The starting design was an antibody Fv, a paired heavy and light variable domain, modelled against the chaperone modulator CbpM from Oxalobacteraceae. All the structures and binding effects we will discuss were predicted by computer, and none was measured in a laboratory.

Target sequence: MEIEDAIESGQSGICTIEEIAKASGLSLAEVQALVDFGLLVPLDELIEPARFHKDYVRTAVVARRLRDDFELDARGVAVALMLMQRIDALEEELRTRR

Starting design: VH: EVKLVESGGGLVQPGGSRKLSCAASGFHLKNYNMAWVRQAPGKGPEWVAFINKDGSEKYYADTVTGRFTISRENAKNTLYLEMSSLRSEDTAMYYCARPVLAKGPSRLLAYWGQGTSVTVSS VL: DVVMTQTPLSLPVSLGDQASISCRSSQSLLDSDGDNELHWYLQKPGQSPKLLIYKASKRVSGVPDRFSGSGSGTDFTLKISRVEAEDLGVYFCSQSLETPVTFGGGTKLEIK

A model of the two together, with the target as the first chain:
């Protein structure tokens, strides 16, 4: 039997910035920087507090590893992630065009 | 805090030219599509131009096509509108606007600057 | 282009009254996700338009709950349950389903 959190019980797969930070090991400020760079896109930026797909935890974990493994600052992490996302998009395009 | 500040307006003669600027702060312009919207006195707003994140796609209202050029300088966090062959019906308050951040194109213009006035008069 | 028609053009009220503003589009604004791409803005004197309601019925954070939007397809309504002085100004509806984005001509909410 799965137990769903009280806050998350009606919105499985949805999380807050605080939850992303906790799950990824980034600070709140570092997660907010990813949002500001457009690497984490809120479900609805017109509603506070911001909510995100839980898939973004994986993006934040990659960001932490980039910061730690390569000693990148926030801008360097953002560039690396944007390039990785661009590569993924191009690979998907190639797969669907064949 | 999203902030958009337009400048470069003023009085211009018919047939003249103007270049408007929009200084963005509180976000990185390079991550957003942007638009220009104008509003003539006593009228509803009218969309004027749209530009995607990297500037590769630009779209214009029929009323301004061939006369206006939208551009962006992402390194300076600045959006531009070059206007030429101005007519009296171009008299309006000009706003830059930022759509909501979303996957794929979005046209919901959630954030507007305070505007800069352009008056085309003899 | 999608034509947006607002009624009334002017809506005189007393403070505390309920106000109702209508917007009609020349075609359905329902998108493939089931969202109505219809939005409401308030423009106070000397200010730029500010988004109040998006996708027909959703309030932007910070907008008082006395504002409510309803409707679907081609007919939409903005209601203000108890008008306050800060609510005065011109209300615009807008559609974002089709290019170009288009706006209504406005409804001026003013004191009797």
């Amino acid at each position: 039997m799965e137990i769903e959190d009280a806050i998350e019980s009606g919105q499985s797969g949805i999380c807050t910035i605080e939850e992303i930070a906790k799950a990824s090991g980034l600070s709140l400020a570092e997660v907010q920087a990813l949002v500001d760079f457009g690497l984490l896109v809120p479900l609805d930026e017109l509603i506070e507090p911001a909510r995100f797909h839980k898939d973004y935890v994986r993006t934040a974990v990659v960001a932490r590893r980039l910061r730690d493994d390569f000693e990148l600052d926030a801008r360097g992490v953002a560039v690396a992630l944007m390039l990785m996302q661009r590569i993924d998009a191009l690979e998907e395009e190639l797969r669907t065009r064949r | 805090e999203v902030k958009l500040v337009e400048s470069g307006g003023g009085l211009v003669q018919p047939g003249g030219s103007r270049k408007l600027s929009c200084a963005a702060s509180g976000f990185h312009l390079k991550n957003y599509n942007m638009a220009w919207v104008r509003q003539a006195p006593g009228k509803g707003p009218e969309w004027v131009a749209f530009i995607n994140k990297d500037g590769s796609e630009k779209y214009y209202a029929d009323t301004v096509t061939g006369r206006f050029t939208i551009s962006r300088e992402n390194a300076k966090n600045t959006l531009y509108l070059e206007m030429s062959s101005l007519r009296s019906e171009d008299t309006a308050m000009y706003y830059c606007a930022r759509p909501v951040l979303a996957k794929g194109p979005s046209r919901l213009l959630a954030y507007w600057g305070q505007g800069t006035s352009v008056t085309v008069s003899s | 282009d999608v034509v947006m028609t607002q009624t009334p053009l002017s809506l005189p009220v007393s403070l505390g009254d309920q106000a109702s503003i209508s917007c009609r589009s020349s075609q359905s604004l329902l998108d493939s996700d089931g969202d109505n791409e219809l939005h409401w803005y308030l423009q106070k004197p000397g200010q730029s338009p500010k988004l109040l309601i998006y996708k027909a019925s959703k309030r932007v954070s910070g907008v008082p709950d006395r504002f409510s939007g309803s409707g679907s397809g081609t007919d939409f309504t903005l209601k203000i349950s108890r008008v306050e002085a800060e609510d005065l100004g011109v209300y615009f509806c807008s559609q974002s389903l089709e290019t170009p984005v288009t706006f209504g001509g406005g409804t001026k909410l003013e004191i009797k």

With residues numbered sequentially along each chain, the antibody sat on two patches. At the end of a target helix, heavy His28 rested against Asp36 and Phe37, while heavy Asn31 hydrogen-bonded to the Phe37 backbone. In the target loop that followed, Glu45 formed a salt bridge with heavy Arg98 and a hydrogen bond with the backbone of heavy Leu101. Heavy Val100, light Leu51 and light Tyr54 surrounded target Leu46. Light Tyr54 also hydrogen-bonded to target Asp44, and light Ser61 to the backbone of target Leu46 and Glu48.

Each design was built on the best one so far, which we will call the parent sequence.

## Design 1: light 60

We begin with light p.Val60Leu, which was predicted to be a worse binder than the parent sequence. This CDR-L2 valine had only grazed target Leu46. Leucine reaches further, but the variant could not be placed reliably on the target, so we had no new contacts to explain the loss. Valine stayed.

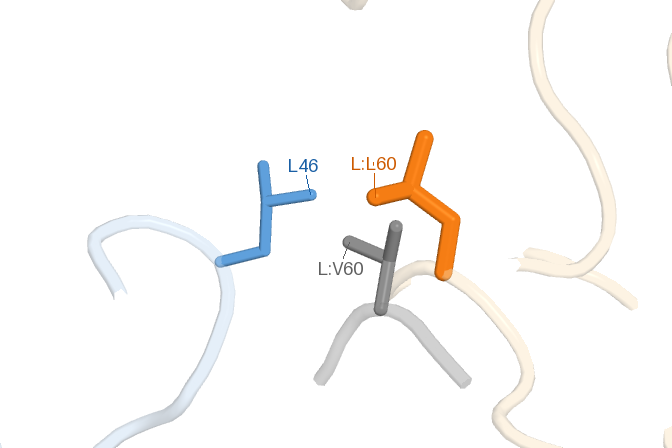
Light p.Val60Leu is shown beside target Leu46, with the old side chain gray, the new one orange and the target blue. Here and below, any dashes link polar atoms that lie close in one sampled model; the description keeps to bonds found in a majority of the models.

## Design 2: heavy 31, 100 and 108

Heavy p.Asn31Glu, p.Val100Gly and p.Leu108Tyr were together set against the parent sequence, and predicted binding was inferior. Asn31 had bonded to the backbone of target Phe37, Val100 had covered target Glu45 and Leu46, and Leu108 had brushed that same leucine. No dependable pose emerged. Glutamate cannot donate asparagine's hydrogen bond, and glycine offers little packing surface, but we could blame no single change. All were dropped.

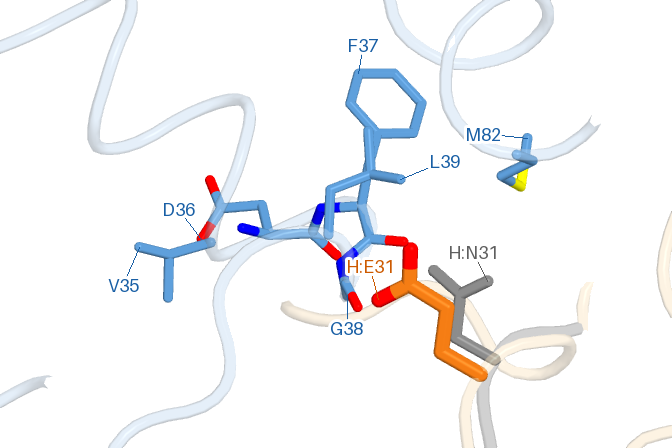
Heavy p.Asn31Glu is overlaid on the earlier pose near target Asp36, Phe37 and Gly38.

## Design 3: heavy 28

Following heavy p.His28Trp, predicted binding was essentially unaltered. In CDR-H1, histidine had lain against target Asp36 and Phe37. The pose shifted, and tryptophan met target Phe37, Ala78, Val79 and Met82 instead. That greasy surface suits a large ring, but the antibody seemingly traded one fit for an equivalent one. Histidine was retained.

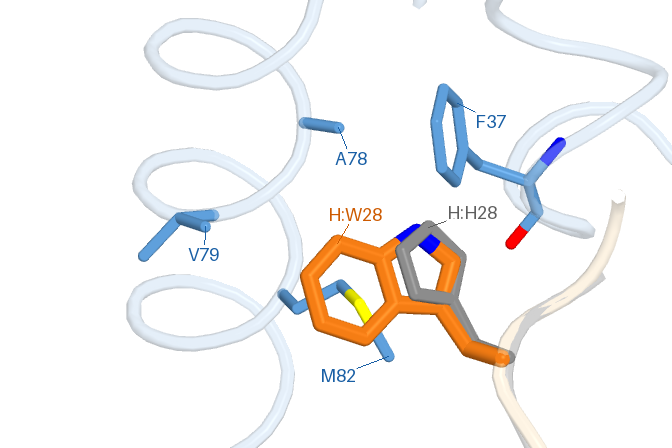
Heavy p.His28Trp is shown with target Phe37, Ala78, Val79 and Met82, the old binder overlaid on the new pose.

## Design 4: heavy 31

If tested, heavy p.Asn31Ser was expected to come out level with the parent sequence. Serine preserved asparagine's hydrogen bond to the backbone of target Phe37, so a smaller polar side chain apparently served equally well. The parent sequence stood.

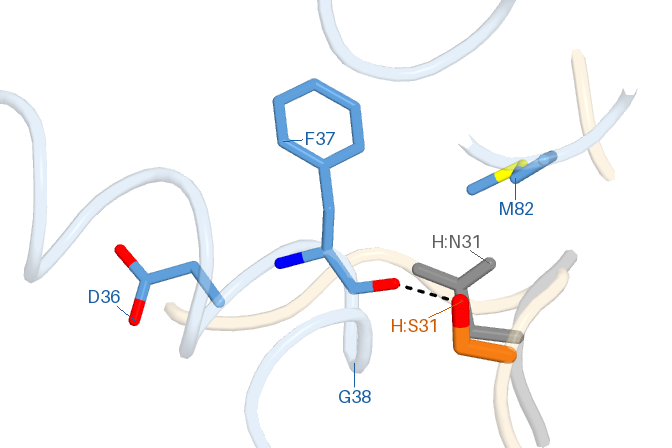
Heavy p.Asn31Ser is shown near target Asp36, Phe37, Gly38 and Met82.

## Design 5: heavy 110

Heavy p.Ala110Tyr gave a worse predicted binder than the parent sequence. The CDR-H3 alanine had made only glancing contact with target Leu46, and tyrosine left the docking uncertain. A bulky ring may have crowded the base of the antibody loop, though we had no contacts to confirm it. Alanine remained.

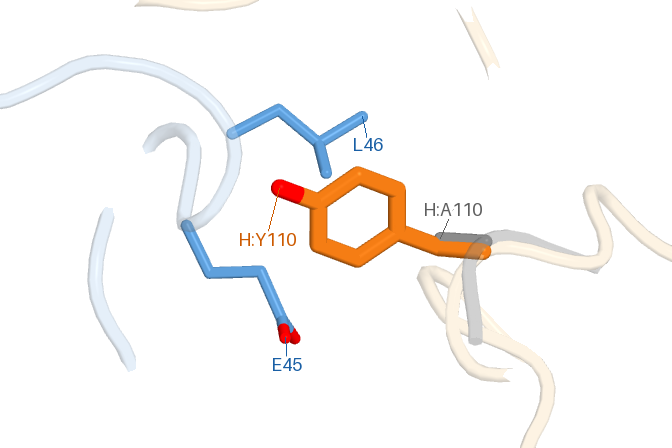
Heavy p.Ala110Tyr is overlaid on the earlier pose beside target Glu45 and Leu46.

## Design 6: heavy 31, light 54 and 61

Heavy p.Asn31Asp came with light p.Tyr54Trp and p.Ser61Trp, and against the parent sequence the computed binding was inferior. The original residues had all supplied hydrogen bonds, to target Phe37, Asp44 and the Leu46–Glu48 backbone respectively. Aspartate lacks the amide donor, and tryptophans replace hydroxyls with bulk. Without a trustworthy pose we could not apportion the loss, and none was kept.

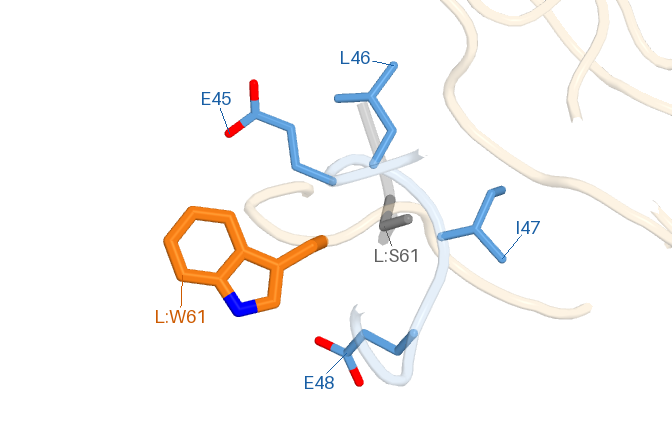
Light p.Ser61Trp is shown beside target Glu45, Leu46, Ile47 and Glu48.

## Design 7: heavy 30

Following heavy p.Lys30Met, predicted binding was enhanced. Lysine had skimmed target Phe37 and Met82, whereas methionine settled against Met82. Both side chains are long and flexible, but methionine has no charge to keep hydrated, which probably suited this nonpolar patch. This design became the parent sequence.

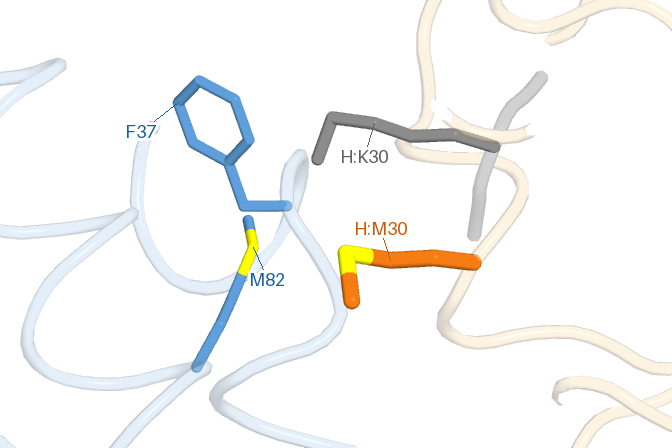
Heavy p.Lys30Met is shown with target Phe37 and Met82.

## Design 8: light 61

Light p.Ser61Thr was expected to finish level with the parent sequence. Threonine preserved serine's backbone pairing with target Leu46, its bond to the Glu48 backbone and its contact with Ile47 and Glu48. It added a hydrogen bond to the Leu46 backbone, and heavy Asn31 nestled against target Phe37 and Gly38, without net benefit. A small hydroxyl side chain of either kind seemed adequate, and serine stayed.

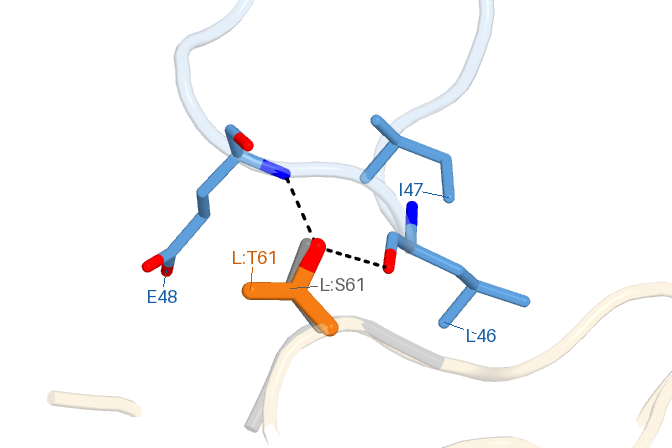
Light p.Ser61Thr is shown with target Leu46, Ile47 and Glu48.

## Design 9: heavy 101 and 108, light 61

The variant with heavy p.Leu101Phe, heavy p.Leu108Trp and light p.Ser61Arg was predicted to bind the target worse than the parent sequence. Heavy Leu101 had contacted target Val41 and Glu45, heavy Leu108 had grazed target Leu46, and light Ser61 had held the target loop's backbone. Every replacement was larger, so crowding was plausible, but no reliable pose showed where. We carried none forward.

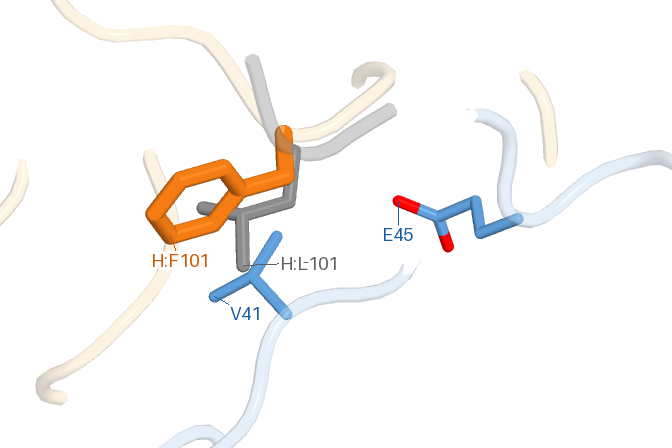
Heavy p.Leu101Phe is overlaid on the earlier pose near target Val41 and Glu45.

## Design 10: light 61

Light p.Ser61Met was set against the parent sequence, and its predicted binding was far inferior. Serine had lain close along target Leu46 to Glu48; methionine yielded no credible complex. Since threonine was tolerated, while tryptophan and arginine appeared only in losing combinations, we could infer a need for small size, a hydroxyl, or both. Serine was retained.

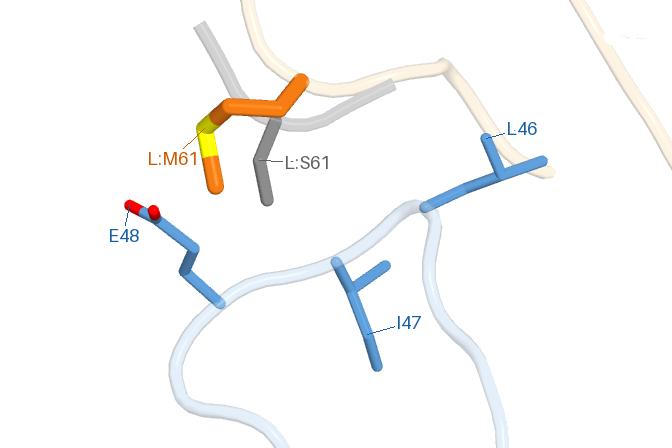
Light p.Ser61Met is shown beside target Leu46, Ile47 and Glu48.

## Design 11: light 54

Following light p.Tyr54Met, modelled binding was greatly reduced. This framework tyrosine had hydrogen-bonded to target Asp44 while lying against Asp44, Leu46 and Ile47. Methionine has neither the hydroxyl nor the flat ring, and its pose was unresolved. Tyrosine's pairing of the two probably suited this part acidic, part greasy surface, and it stayed.

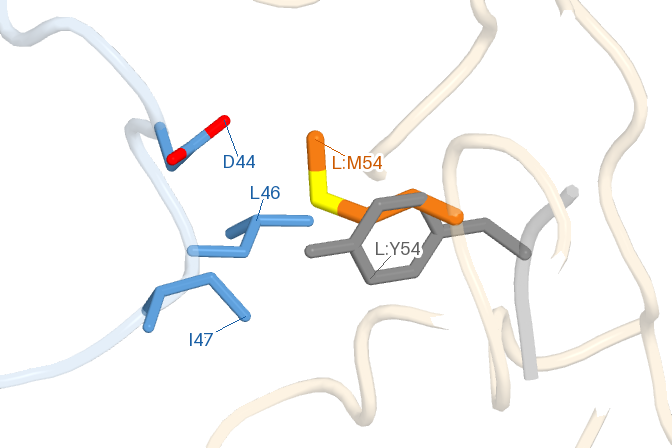
Light p.Tyr54Met is shown with target Asp44, Leu46 and Ile47.

## Design 12: heavy 32, 100 and 101

If tested together, heavy p.Tyr32Phe, p.Val100Tyr and p.Leu101Gln were expected to come out far ahead of the parent sequence. Tyr32 had hovered by target Val35 and Gly38; phenylalanine closed onto Gly38. Tyr100 kept valine's contacts with target Glu45 and Leu46, then reached Asp44 and hydrogen-bonded to it. Gln101 preserved leucine's contact with target Val41 and its backbone bond to Glu45.

Nearby, heavy His28 gained backbone pairing and packing with target Asp36, and heavy Met30 met target Phe37. A second tyrosine serving the acidic loop was an attractive explanation, but these changes were not separated. All three entered the parent sequence.

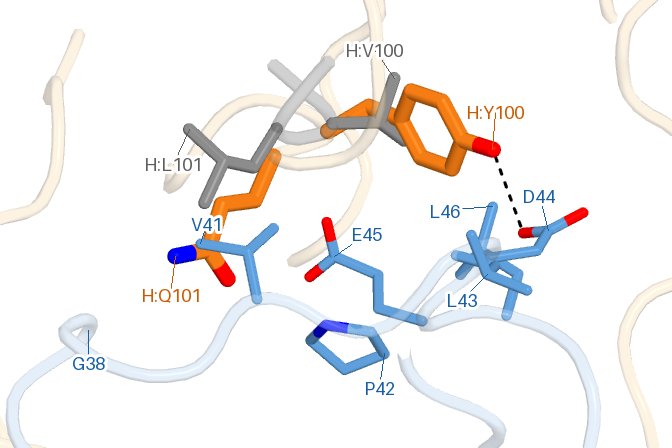
Heavy p.Val100Tyr and p.Leu101Gln are shown with target Val41, Asp44, Glu45 and Leu46.

## Design 13: heavy 28, 31 and 102

Heavy p.His28Ile, p.Asn31Leu and p.Ala102Tyr made a far worse predicted binder than the parent sequence. Ile28 moved the backbone pairing from target Asp36 to Phe37 and touched Ala78. Leu31 gave up the hydrogen bond to target Phe37 and lay against Gly38, Leu39 and Met82. Tyr102 met target Asp44, where alanine had lightly bordered the loop. Meanwhile heavy Met30 lost target Phe37 and Ala78, and heavy Gln101 lost target Val41. The new contacts apparently came at the expense of established ones, and the set was discarded.

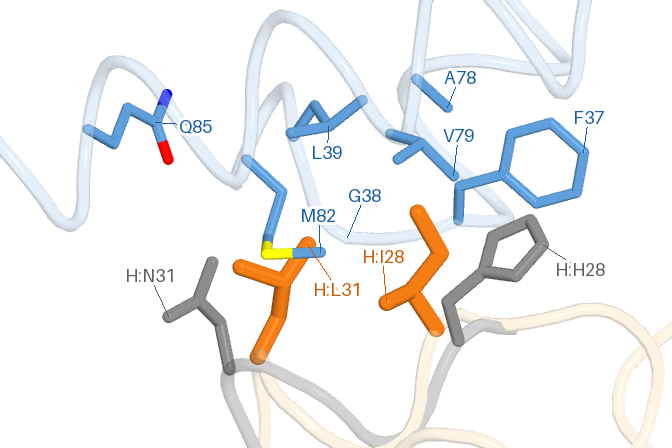
Heavy p.His28Ile and p.Asn31Leu are shown with target Phe37, Gly38, Leu39, Ala78 and Met82, the old binder overlaid on the new pose.

## Design 14: heavy 31

Heavy p.Asn31Leu alone was set against the parent sequence, and computed binding was far inferior. Leucine again exchanged the bond to target Phe37 for contact with Gly38, Leu39 and Met82. Heavy His28 stopped packing against target Asp36, and heavy Met30 lost target Phe37 and Ala78. So this change sufficed for a large loss, perhaps by wedging its neighbors away. Asparagine stayed.

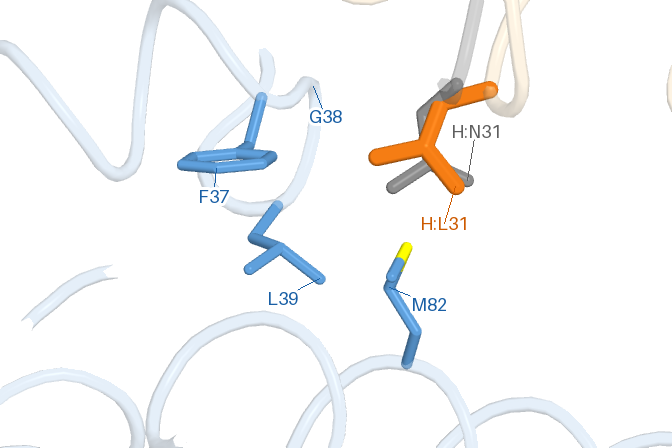
Heavy p.Asn31Leu is shown with target Phe37, Gly38, Leu39 and Met82.

## Design 15: heavy 31

Following heavy p.Asn31Gly, predicted binding was enhanced. Glycine also surrendered the hydrogen bond, and only brushed target Phe37, Gly38 and Met82. Heavy Gln101 gained packing against target Glu45, although heavy Met30 lost target Ala78. That hydrogen bond was thus dispensable, and leucine's problem was more likely its bulk. The contacts did not fully explain the gain, but glycine may have let the loop settle more comfortably. It joined the parent sequence.

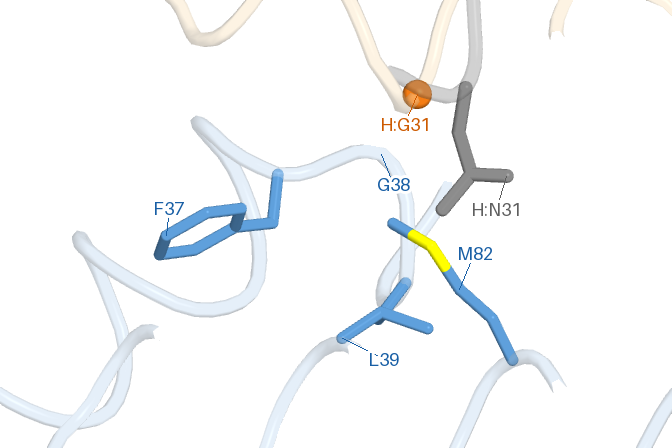
Heavy p.Asn31Gly is shown with target Phe37, Gly38, Leu39 and Met82.

## Design 16: heavy 32

Heavy p.Phe32Leu was expected to fall far behind the parent sequence. The ring had covered target Asp36, Phe37 and Gly38, while leucine scarcely reached Asp36 and Gly38. Heavy Gln101 lost target Val41, and heavy Tyr111 lost its hydrogen bond to target Glu45. New contacts from heavy Met30 to target Val79 and the heavy Ala102 backbone to target Glu45 did not compensate. A flat ring probably fitted best over the backbone exposed at Gly38, and phenylalanine remained.

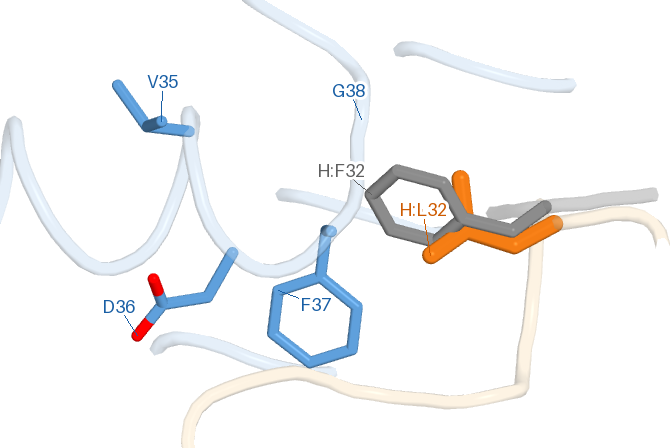
Heavy p.Phe32Leu is shown with target Val35, Asp36, Phe37 and Gly38.

## Design 17: heavy 28, 100 and 101

With heavy p.His28Ser, p.Tyr100Ala and p.Gln101Asn, the variant was a worse predicted binder than the parent sequence. Ser28 kept the backbone bond to target Asp36 but no longer packed against it. Ala100 still touched target Glu45 and Leu46 but lost Asp44. Asn101 lost target Val41 and held Glu45 only through its backbone. Heavy Met30 gained target Val79, while light Val60 lost target Leu46. The smaller side chains seemed collectively to lack reach, and none was kept.

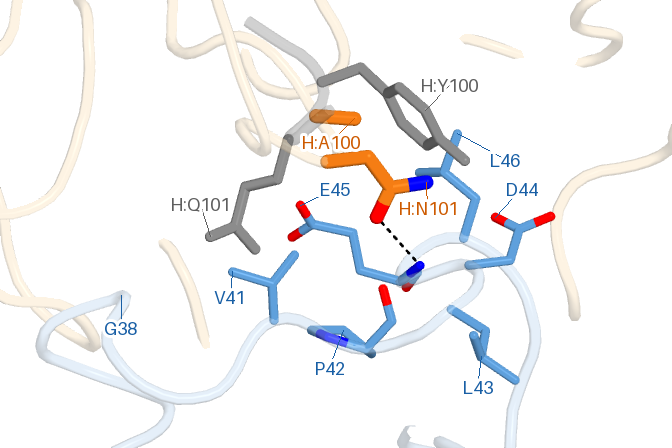
Heavy p.Gln101Asn and p.Tyr100Ala are shown with target Val41, Asp44, Glu45 and Leu46.

## Design 18: heavy 54

Heavy p.Asp54Tyr was set against the parent sequence, and predicted binding was practically indistinguishable. The CDR-H2 aspartate had formed a salt bridge with target Arg86. Tyrosine instead leaned on target Met82 and Arg86, while heavy Met30 gained target Arg75, Ala78 and Val79. Added packing apparently balanced the lost charge pair, and aspartate stayed.

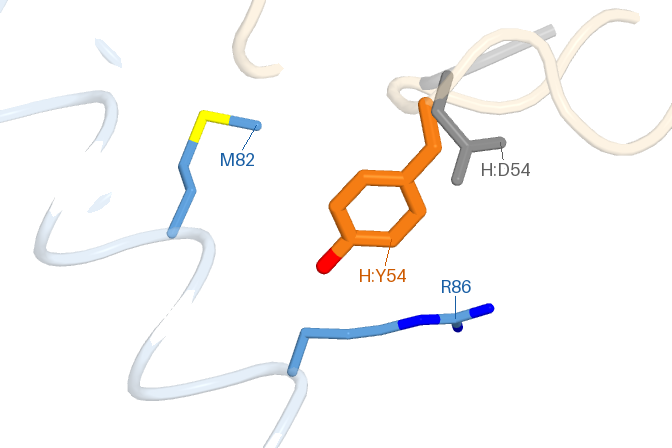
Heavy p.Asp54Tyr is shown with target Met82 and Arg86.

## What this target wanted

The best overall was design 15, predicted to bind far better than the start, with a confidently modelled interface. It carried heavy p.Lys30Met, p.Asn31Gly, p.Tyr32Phe, p.Val100Tyr and p.Leu101Gln, and the original light chain.

Final design: VH: EVKLVESGGGLVQPGGSRKLSCAASGFHLMGFNMAWVRQAPGKGPEWVAFINKDGSEKYYADTVTGRFTISRENAKNTLYLEMSSLRSEDTAMYYCARPYQAKGPSRLLAYWGQGTSVTVSS VL: DVVMTQTPLSLPVSLGDQASISCRSSQSLLDSDGDNELHWYLQKPGQSPKLLIYKASKRVSGVPDRFSGSGSGTDFTLKISRVEAEDLGVYFCSQSLETPVTFGGGTKLEIK

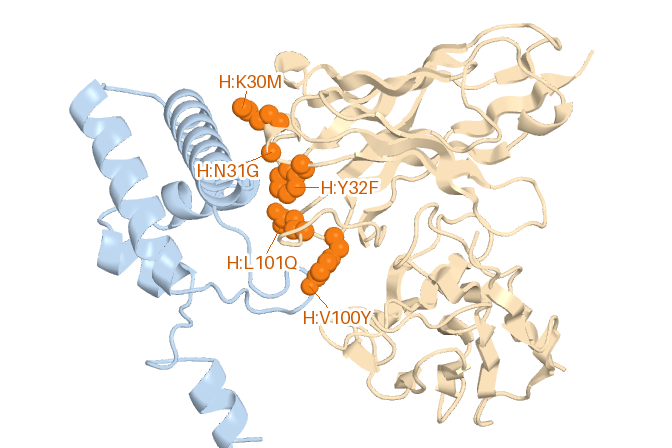
The whole final complex is shown with the target pale blue, the binder pale orange and the side chains that differ from the start as orange spheres.

Around target Phe37, Gly38 and Met82, the predictions favored nonpolar methionine at heavy 30, glycine at heavy 31 and an aromatic ring at heavy 32. Heavy 28 accepted histidine or tryptophan, and heavy 54 could meet target Arg86 with either an acid or a ring.

Along the target loop from Asp44 to Glu48, they favored hydrogen-bond donors combined with close packing. Tyrosines at light 54 and heavy 100 held Asp44 and covered Leu46, which light Leu51 and Val60 also flanked. Heavy Arg98, Gln101 and Tyr111 engaged Glu45, and light 61 suited serine or threonine. Support for heavy Tyr100 and Gln101 came only from combined changes.

The predictions argued against stripping the rings from heavy 32 or light 54, and against added bulk at heavy 31, heavy 110, light 60 or light 61. They favored the greasier side chain only where it seemed to fit without displacing its neighbors.